# Designing a minibinder against the chaperone Skp

The target was the molecular chaperone Skp from Bacteroidota.

Target sequence: MKKRIIFAIFGILLFSGAMHAQGIGVVSRTAIYQSMPTFIKDLKMIDSLQSTFSMEIQKENLRLQDRVRTLLTAYNPKDDESMEAIKKRMSPKDTLALKVAFDEDLALEKRKKGYDTRLERLQKEKVEPVLKSIDEAIKKVAQGANLDVVYFIEDVNTSMAYFNEKKNFTSQVIAALKAK

Starting binder: VSEPDLRGASVRTLLALFELRDALNRRIAEIDASGDPDSPRSRRERAVLAAEHATVRAAINSIRELFD

Structure prediction before any mutation:
Amino acid sequence: MKKRIIFAIFGILLFSGAMHAQGIGVVSRTAIYQSMPTFIKDLKMIDSLQSTFSMEIQKENLRLQDRVRTLLTAYNPKDDESMEAIKKRMSPKDTLALKVAFDEDLALEKRKKGYDTRLERLQKEKVEPVLKSIDEAIKKVAQGANLDVVYFIEDVNTSMAYFNEKKNFTSQVIAALKAK
Amino acid sequence: VSEPDLRGASVRTLLALFELRDALNRRIAEIDASGDPDSPRSRRERAVLAAEHATVRAAINSIRELFD
Repeated sequence: MKKRIIFAIFGILLFSGAMHAQGIGVVSRTAIYQSMPTFIKDLKMIDSLQSTFSMEIQKENLRLQDRVRTLLTAYNPKDDESMEAIKKRMSPKDTLALKVAFDEDLALEKRKKGYDTRLERLQKEKVEPVLKSIDEAIKKVAQGANLDVVYFIEDVNTSMAYFNEKKNFTSQVIAALKAK
Repeated sequence: VSEPDLRGASVRTLLALFELRDALNRRIAEIDASGDPDSPRSRRERAVLAAEHATVRAAINSIRELFD
């Protein structure tokens, strides 16, 4: 009777210990990306294009606004004076210059839309498939290791005082990506 | 899609619309440069800003048509 009770208690404790194998893992986004040189190159190209397009559009917008403001303020408009009213008292030369500035502003908006479309296409072709592959690799590694949650270290490191290096699954994710 | 008609708008209103458009463009660019631009929160905020930008653009366009 004593031996059967001891085995039953020991069996329960062993079973309870196995049920405690829920876990949290971490992976390094930076290390995963760095394992993929073509992906890094594409990200840098997209960032460079986005910066170049944004700077061009901002510079041209400011230039066009300054031209419109200068043309209009030269006529000392009253606070509530309508655009129709000021047009009637502007010279033909200044009315034409204002029309040219407005036409250029419209063309610049069309160019901005074209830039946005190009960046969206690059994102869909170069970035989204790779991010999906990374997500699938993380899911596969997490399932194989019975992980309930996987964090990117870069997203939680300022709030994480300690992590167990055995719960760092970065190398397994990189290996899973290469096995494709 | 309805177009706002600001043909009676003042010179002050036009200049304010330009400034608002620039502010909206900057906020959209900040979301796009953020660490998580594709999060559901970031996507919702971006959609609201894009709708506001479209309204401001249509208003400016209405004023521009006075000079066509």

All structures and outcomes here were computed by a prediction model, not measured, and real binding may differ.

## Design 1: Leu15, Pro37

With phenylalanine in place of the binder's Leu15 and arginine in place of Pro37, predicted binding improved. On the first helix, Leu15 had rested against the target's Arg69, while the larger ring also reached Leu72 and Thr73. In the loop between the helices, proline had made no lasting contact, but arginine formed a salt bridge with target Asp47. Either replacement could explain the gain, and this design became the parent.

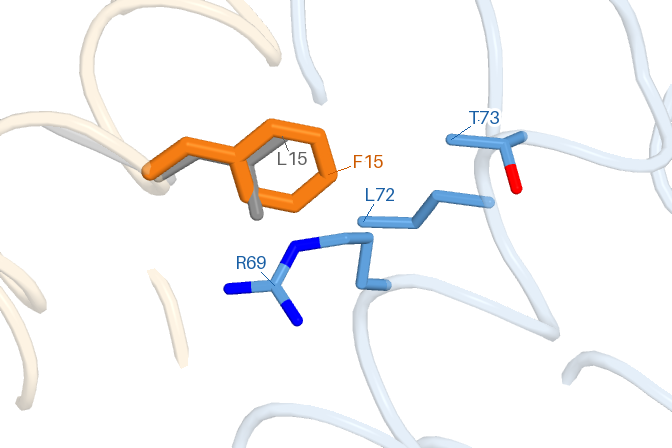
Phenylalanine in place of Leu15 beside target Arg69, Leu72 and Thr73, with the old side chain gray, the new one orange and target residues blue. Each close-up shows one of several predicted models, with close polar atoms joined by dashes; the discussion ignores those that don't recur across predictions.

## Design 2: Val11, Asp22, Asp38

Serine in place of Val11, leucine in place of Asp22 and phenylalanine in place of Asp38, compared with the parent, produced tighter predicted binding. Leu22 traded a hydrogen bond to target Gln65 for packing against Gln58, Leu62 and Gln65, plus a backbone hydrogen bond to Gln58. In the loop, Phe38 gave up a hydrogen bond to target Gln123 and extended its packing from Leu131 to Leu43 and Val127.

Ser11 kept only target Pro77, losing valine's contacts with Leu72, Glu81, Met83 and Ile86. Covering hydrophobic surface with the other replacements may have outweighed that loss, though none was tested alone. All three were carried into the new parent.

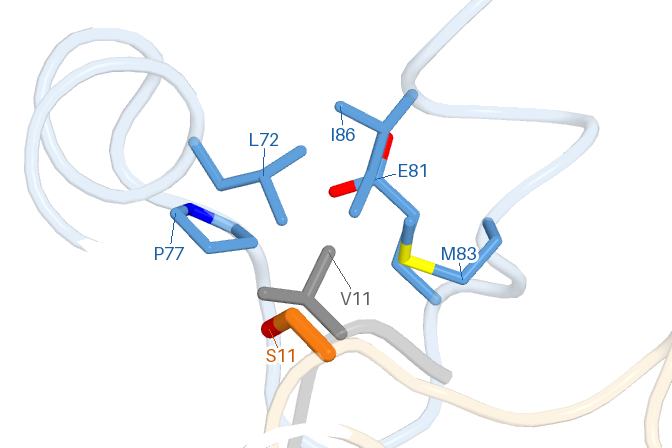
Serine in place of Val11, with target Leu72, Pro77, Glu81, Met83 and Ile86.

## Design 3: Phe18, Phe67

Next came threonine in place of Phe18 and valine in place of Phe67. Predicted affinity worsened. Thr18 still touched target Gln65 but missed Val68. At the end of the second helix, Phe67 had nestled among target Met83, Lys87, Leu98, Lys99 and Phe102, whereas valine reached only Met83 and Lys87. The short, branched side chains probably left space unfilled, and the parent stayed.

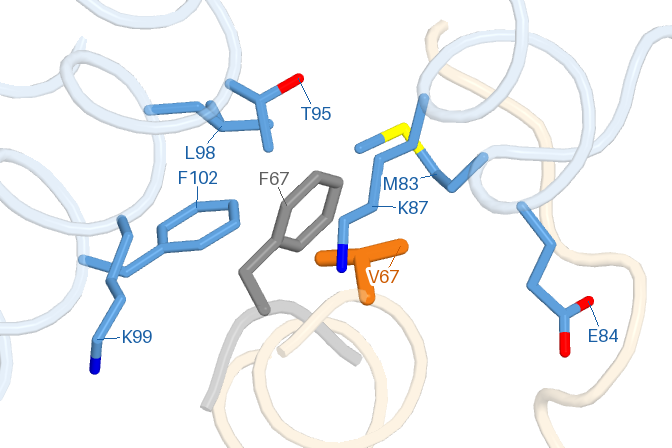
Valine in place of Phe67, with target Met83, Lys87, Leu98, Lys99 and Phe102.

## Design 4: Phe18, Leu22

With histidine in place of Phe18 and glycine in place of Leu22, predicted binding held steady. Histidine preserved the packing on target Gln65 and Val68, suggesting that a more polar ring could serve. Glycine lost leucine's contacts at no evident cost, so those were apparently dispensable. Neither replacement was kept.

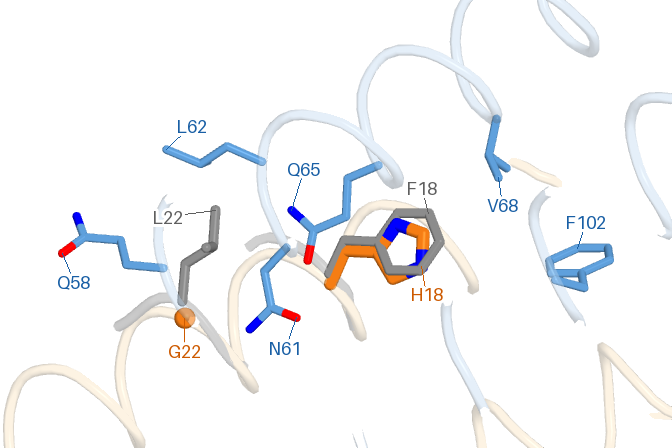
Histidine in place of Phe18 and glycine in place of Leu22, with target Gln58, Leu62, Gln65 and Val68.

## Design 5: Ala29, Arg57, Asp68

Glycine in place of Ala29, lysine in place of Arg57 and glutamate in place of Asp68 gave predicted binding equivalent to the parent's. Binder position 29 only grazed the target either way, and lysine lay against target Glu109 as arginine had. The terminal Glu68 brushed target Lys99 and avoided the like-charge approach to Asp103, without visible benefit. The parent was retained.

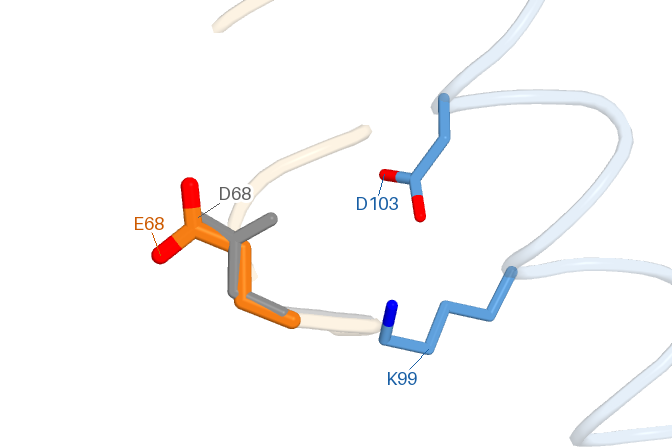
Glutamate in place of Asp68, with target Lys99 and Asp103.

## Design 6: Arg21, Leu22

This design put phenylalanine in place of both Arg21 and Leu22. Predicted affinity fell. Arg21 had made a hydrogen bond to target Gln65 and salt bridges to Asp105 and Glu109, while its replacement simply leaned on Asn61. Phe22 hardly reached target Gln58. The binder's Arg57 took over the salt bridges, so lost charge pairing was an incomplete explanation, and adjacent bulky rings may have fitted poorly. Both were dropped.

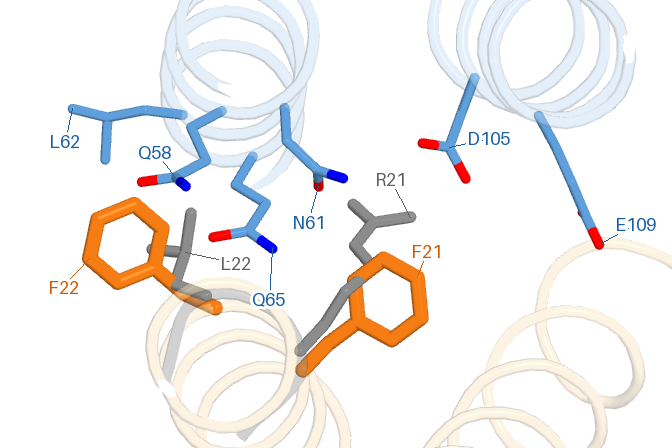
Phenylalanine in place of Arg21 and Leu22, with target Gln58, Asn61, Gln65, Asp105 and Glu109.

## Design 7: Phe18, Ile63, Phe67

With glutamine in place of Phe18, lysine in place of Ile63 and glutamate in place of Phe67, predicted binding weakened sharply. The model could not place the binder reliably, leaving no new contacts to read. In the parent, Phe18 had covered target Val68, Ile63 had touched Met83, and Phe67 had sat among Met83, Leu98 and Phe102. Burying polar or charged groups against such oily surfaces would presumably be costly. The design was discarded.

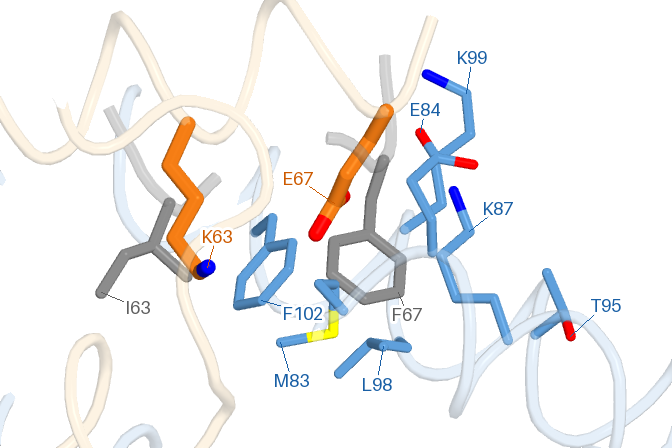
Glutamate in place of Phe67 and lysine in place of Ile63, with target Met83, Lys87, Leu98 and Phe102.

## Design 8: Phe18, Leu22

Tyrosine in place of Phe18 and threonine in place of Leu22 produced about the same predicted binding as the parent. Tyrosine maintained the ring's contacts with target Gln65 and Val68. Threonine only skimmed Gln58, Leu62 and Gln65 on the target, another sign that close packing from binder position 22 was optional. The parent stood.

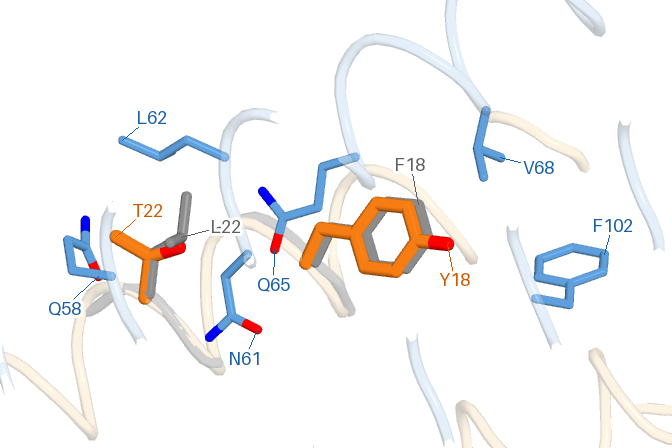
Threonine in place of Leu22 and tyrosine in place of Phe18, with target Gln58, Leu62, Gln65 and Val68.

## Design 9: Arg64, Phe67

Here the binder received glycine in place of Arg64 and tyrosine in place of Phe67. Predicted affinity was maintained. Glycine gave up most of arginine's packing on target Phe102 and Leu106. Tyrosine kept all of phenylalanine's neighbors and added target Thr95. The site evidently had room for a hydroxyl, though a gain there could have masked a loss at position 64. Neither was adopted.

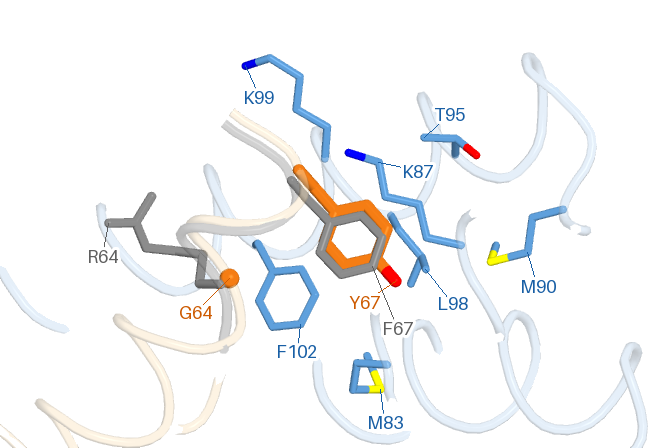
Tyrosine in place of Phe67 and glycine in place of Arg64, with target Met83, Thr95, Leu98 and Phe102.

## Design 10: Phe18, Phe38

With asparagine in place of Phe18 and isoleucine in place of Phe38, predicted binding became far weaker. No trustworthy binding arrangement emerged. Asparagine removed the ring that had lain on target Gln65 and Val68, and isoleucine may have been the wrong shape to span Leu43, Val127 and Leu131. Their separate effects could not be read, and the parent remained.

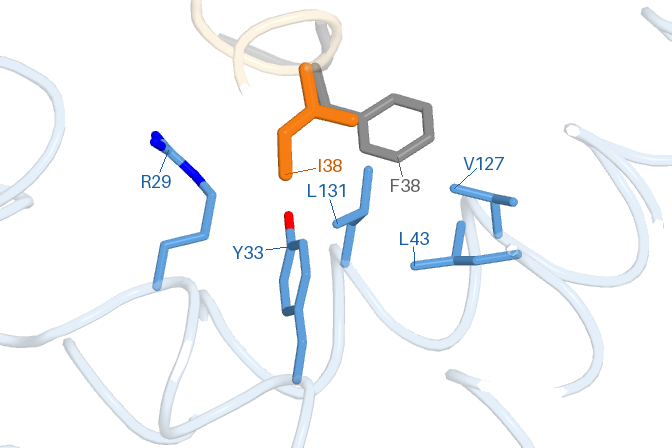
Isoleucine in place of Phe38, overlaid on the parent's pose, with target Leu43, Val127 and Leu131.

## Design 11: Arg21, Phe67

Tyrosine in place of both Arg21 and Phe67 gave predicted binding comparable to the parent's. Tyr21 exchanged arginine's polar contacts for packing on target Asn61, while the binder's Arg57 picked up a salt bridge to Asp105. Tyr67 stayed in its pocket, reaching target Thr95 instead of Lys99 and hydrogen bonding to the Met83 backbone. Arg21 therefore looked replaceable, but the parent was kept.

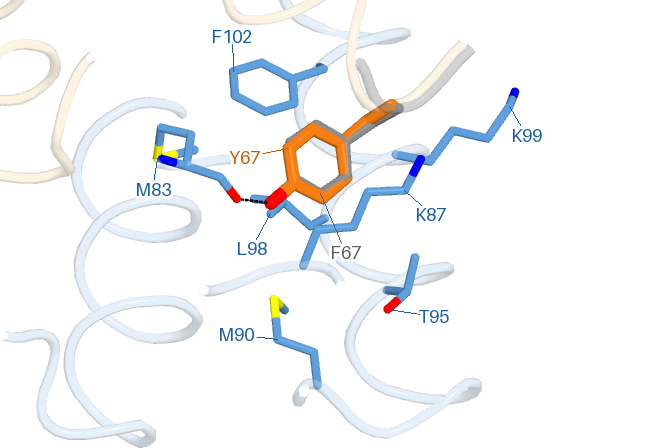
Tyrosine in place of Phe67, with target Met83, Thr95, Leu98, Lys99 and Phe102.

## Design 12: Phe15, Arg21, Ile60

The replacements were leucine in place of Phe15, proline in place of Arg21 and tyrosine in place of Ile60. Predicted affinity dropped steeply. Leu15 kept target Arg69 but lost Leu72 and Thr73, and Pro21 made no persistent contact. Tyr60 packed against target Phe102 and Asp105, where isoleucine had scarcely reached. Proline lacks the backbone hydrogen a helix needs, so distortion of the first helix was a plausible contributor. All three were rejected.

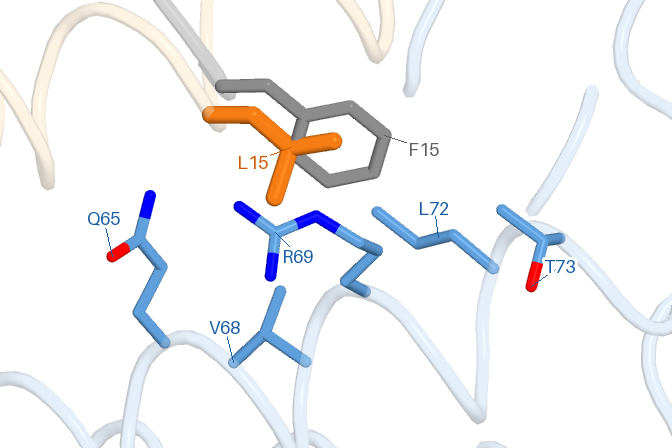
Leucine in place of Phe15, with target Arg69, Leu72 and Thr73.

## Design 13: Ser10, Phe18

With threonine in place of Ser10 and tyrosine in place of Phe18, predicted binding was essentially unchanged. Just ahead of the first helix, threonine settled against target Asp80 and Glu81, in a loop that serine had only brushed. Tyr18 again preserved the packing on target Gln65 and Val68. The added loop contact seemed to matter little, and the parent stayed.

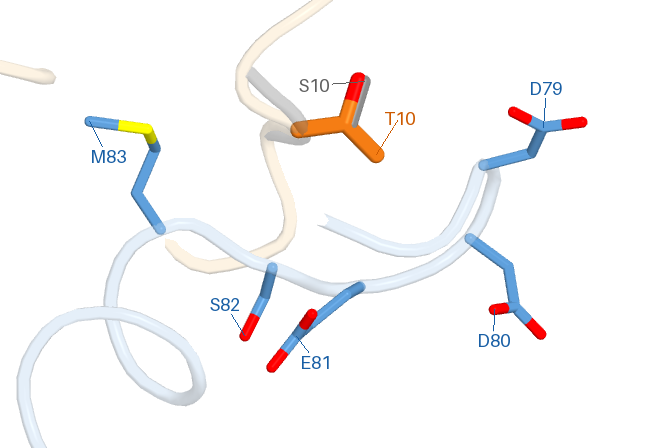
Threonine in place of Ser10, with the target loop from Asp79 to Met83.

## Design 14: Arg12, His53, Phe67

Leucine in place of Arg12, proline in place of His53 and leucine in place of Phe67 produced looser predicted binding than the parent. Leu12 still touched target Asp79 but could not form a salt bridge. Pro53 lost histidine's contact with target Lys112 and may have bent the second helix. Leu67 retained much of its pocket but missed target Met83. Any of these could have contributed, and none was kept.

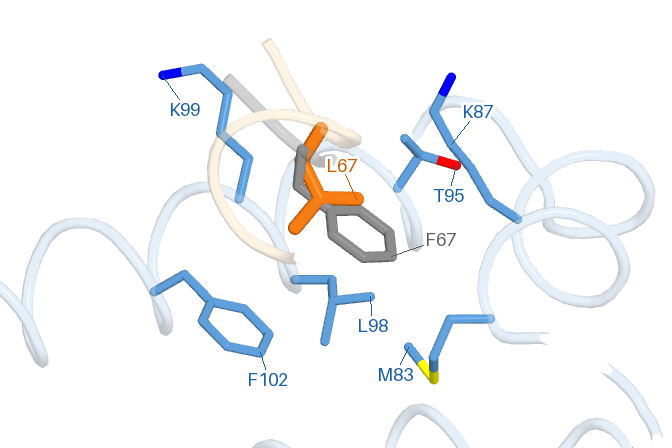
Leucine in place of Phe67, with target Met83, Lys87, Leu98, Lys99 and Phe102.

## Design 15: Gly8, Asp36

This design carried tyrosine in place of Gly8 and glutamine in place of Asp36. Predicted affinity stayed level. Like glycine, Tyr8 merely grazed target Ser82. In the binder's central loop, Gln36 removed a like-charge approach to target Asp155, hydrogen bonded to Arg29 and packed against Glu154. The contacts did not explain why this brought no gain, and the parent remained.

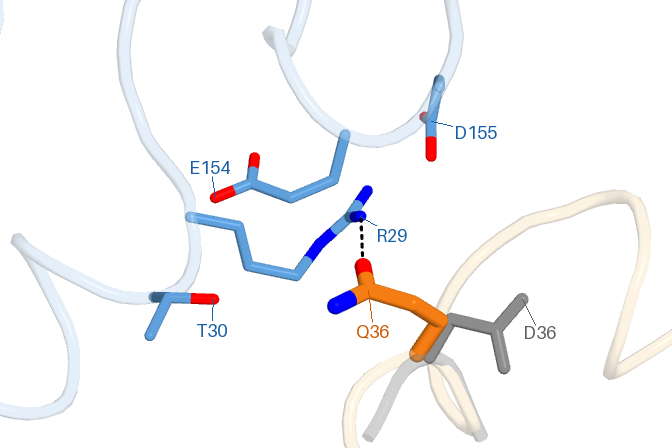
Glutamine in place of Asp36, with target Arg29, Glu154 and Asp155.

## Design 16: Arg21, Asp68

With glutamine in place of Arg21 and leucine in place of Asp68, predicted binding held steady. Gln21 hydrogen bonded to target Asn61 instead of Gln65 and lost the salt bridges, although the binder's Arg57 again paired with Asp105, perhaps compensating. Leu68 removed the negative side chain near target Asp103 and only brushed Lys99. Neither was carried forward.

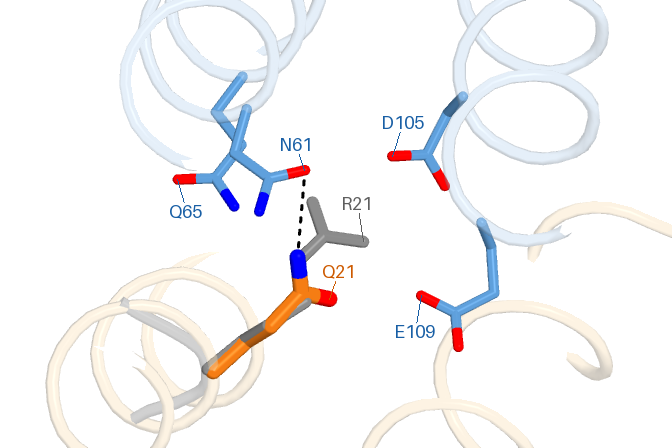
Glutamine in place of Arg21, with target Asn61, Gln65, Asp105 and Glu109.

## Design 17: Gly8, Arg12, Asp36

Isoleucine in place of Gly8, asparagine in place of Arg12 and tyrosine in place of Asp36 gave predicted binding equivalent to the parent's. Ile8 remained at the fringe, near target Ser82. Asn12 swapped the salt bridge to target Asp79 for a hydrogen bond, which apparently sufficed. Tyr36 replaced the like-charge approach with packing on target Glu154 and Asp155 and a hydrogen bond to the Glu154 backbone. The parent was again retained.

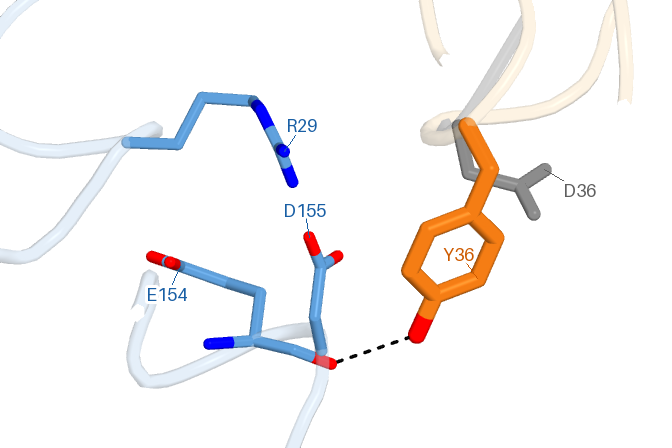
Tyrosine in place of Asp36, with target Arg29, Glu154 and Asp155.

## What the predictions favor against Skp

Design 2 was the best overall, with a confidently modelled interface and stronger predicted binding than the start. It carried Ser11, Phe15, Leu22, Arg37 and Phe38.

Final binder: VSEPDLRGASSRTLFALFELRLALNRRIAEIDASGDRFSPRSRRERAVLAAEHATVRAAINSIRELFD

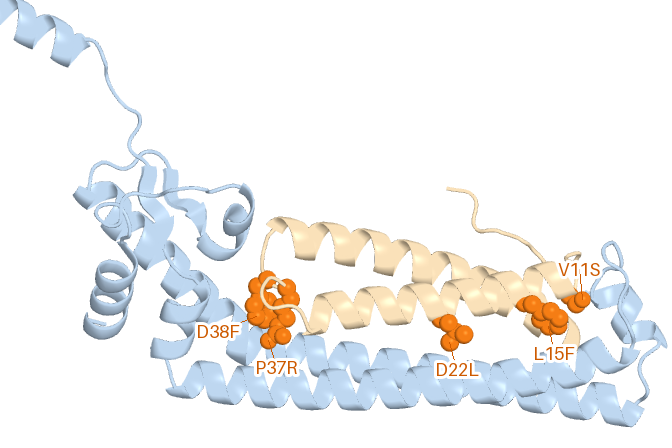
The final complex, with the target pale blue, the binder pale orange and side chains differing from the start as orange spheres.

The predictions favored aromatic rings at several separate sites. Binder position 67, among target Met83, Leu98 and Phe102, accepted phenylalanine or tyrosine. Position 18, against target Gln65 and Val68, accepted those or histidine. Every design that removed either ring fared worse, though always alongside other replacements. Phe15 against target Leu72 and Thr73, and Phe38 against Leu43, Val127 and Leu131, also looked worth keeping, as did Arg37 opposite Asp47, on thinner evidence.

Binder positions 8, 10, 12, 21, 22, 36 and 68 tolerated varied side chains, and relieving like-charge contacts brought no predicted gain. The predictions argued against losing the rings at 18 and 67, putting charges on the hydrophobic patch around target Met83, pairing phenylalanines at 21 and 22, and placing proline within either helix.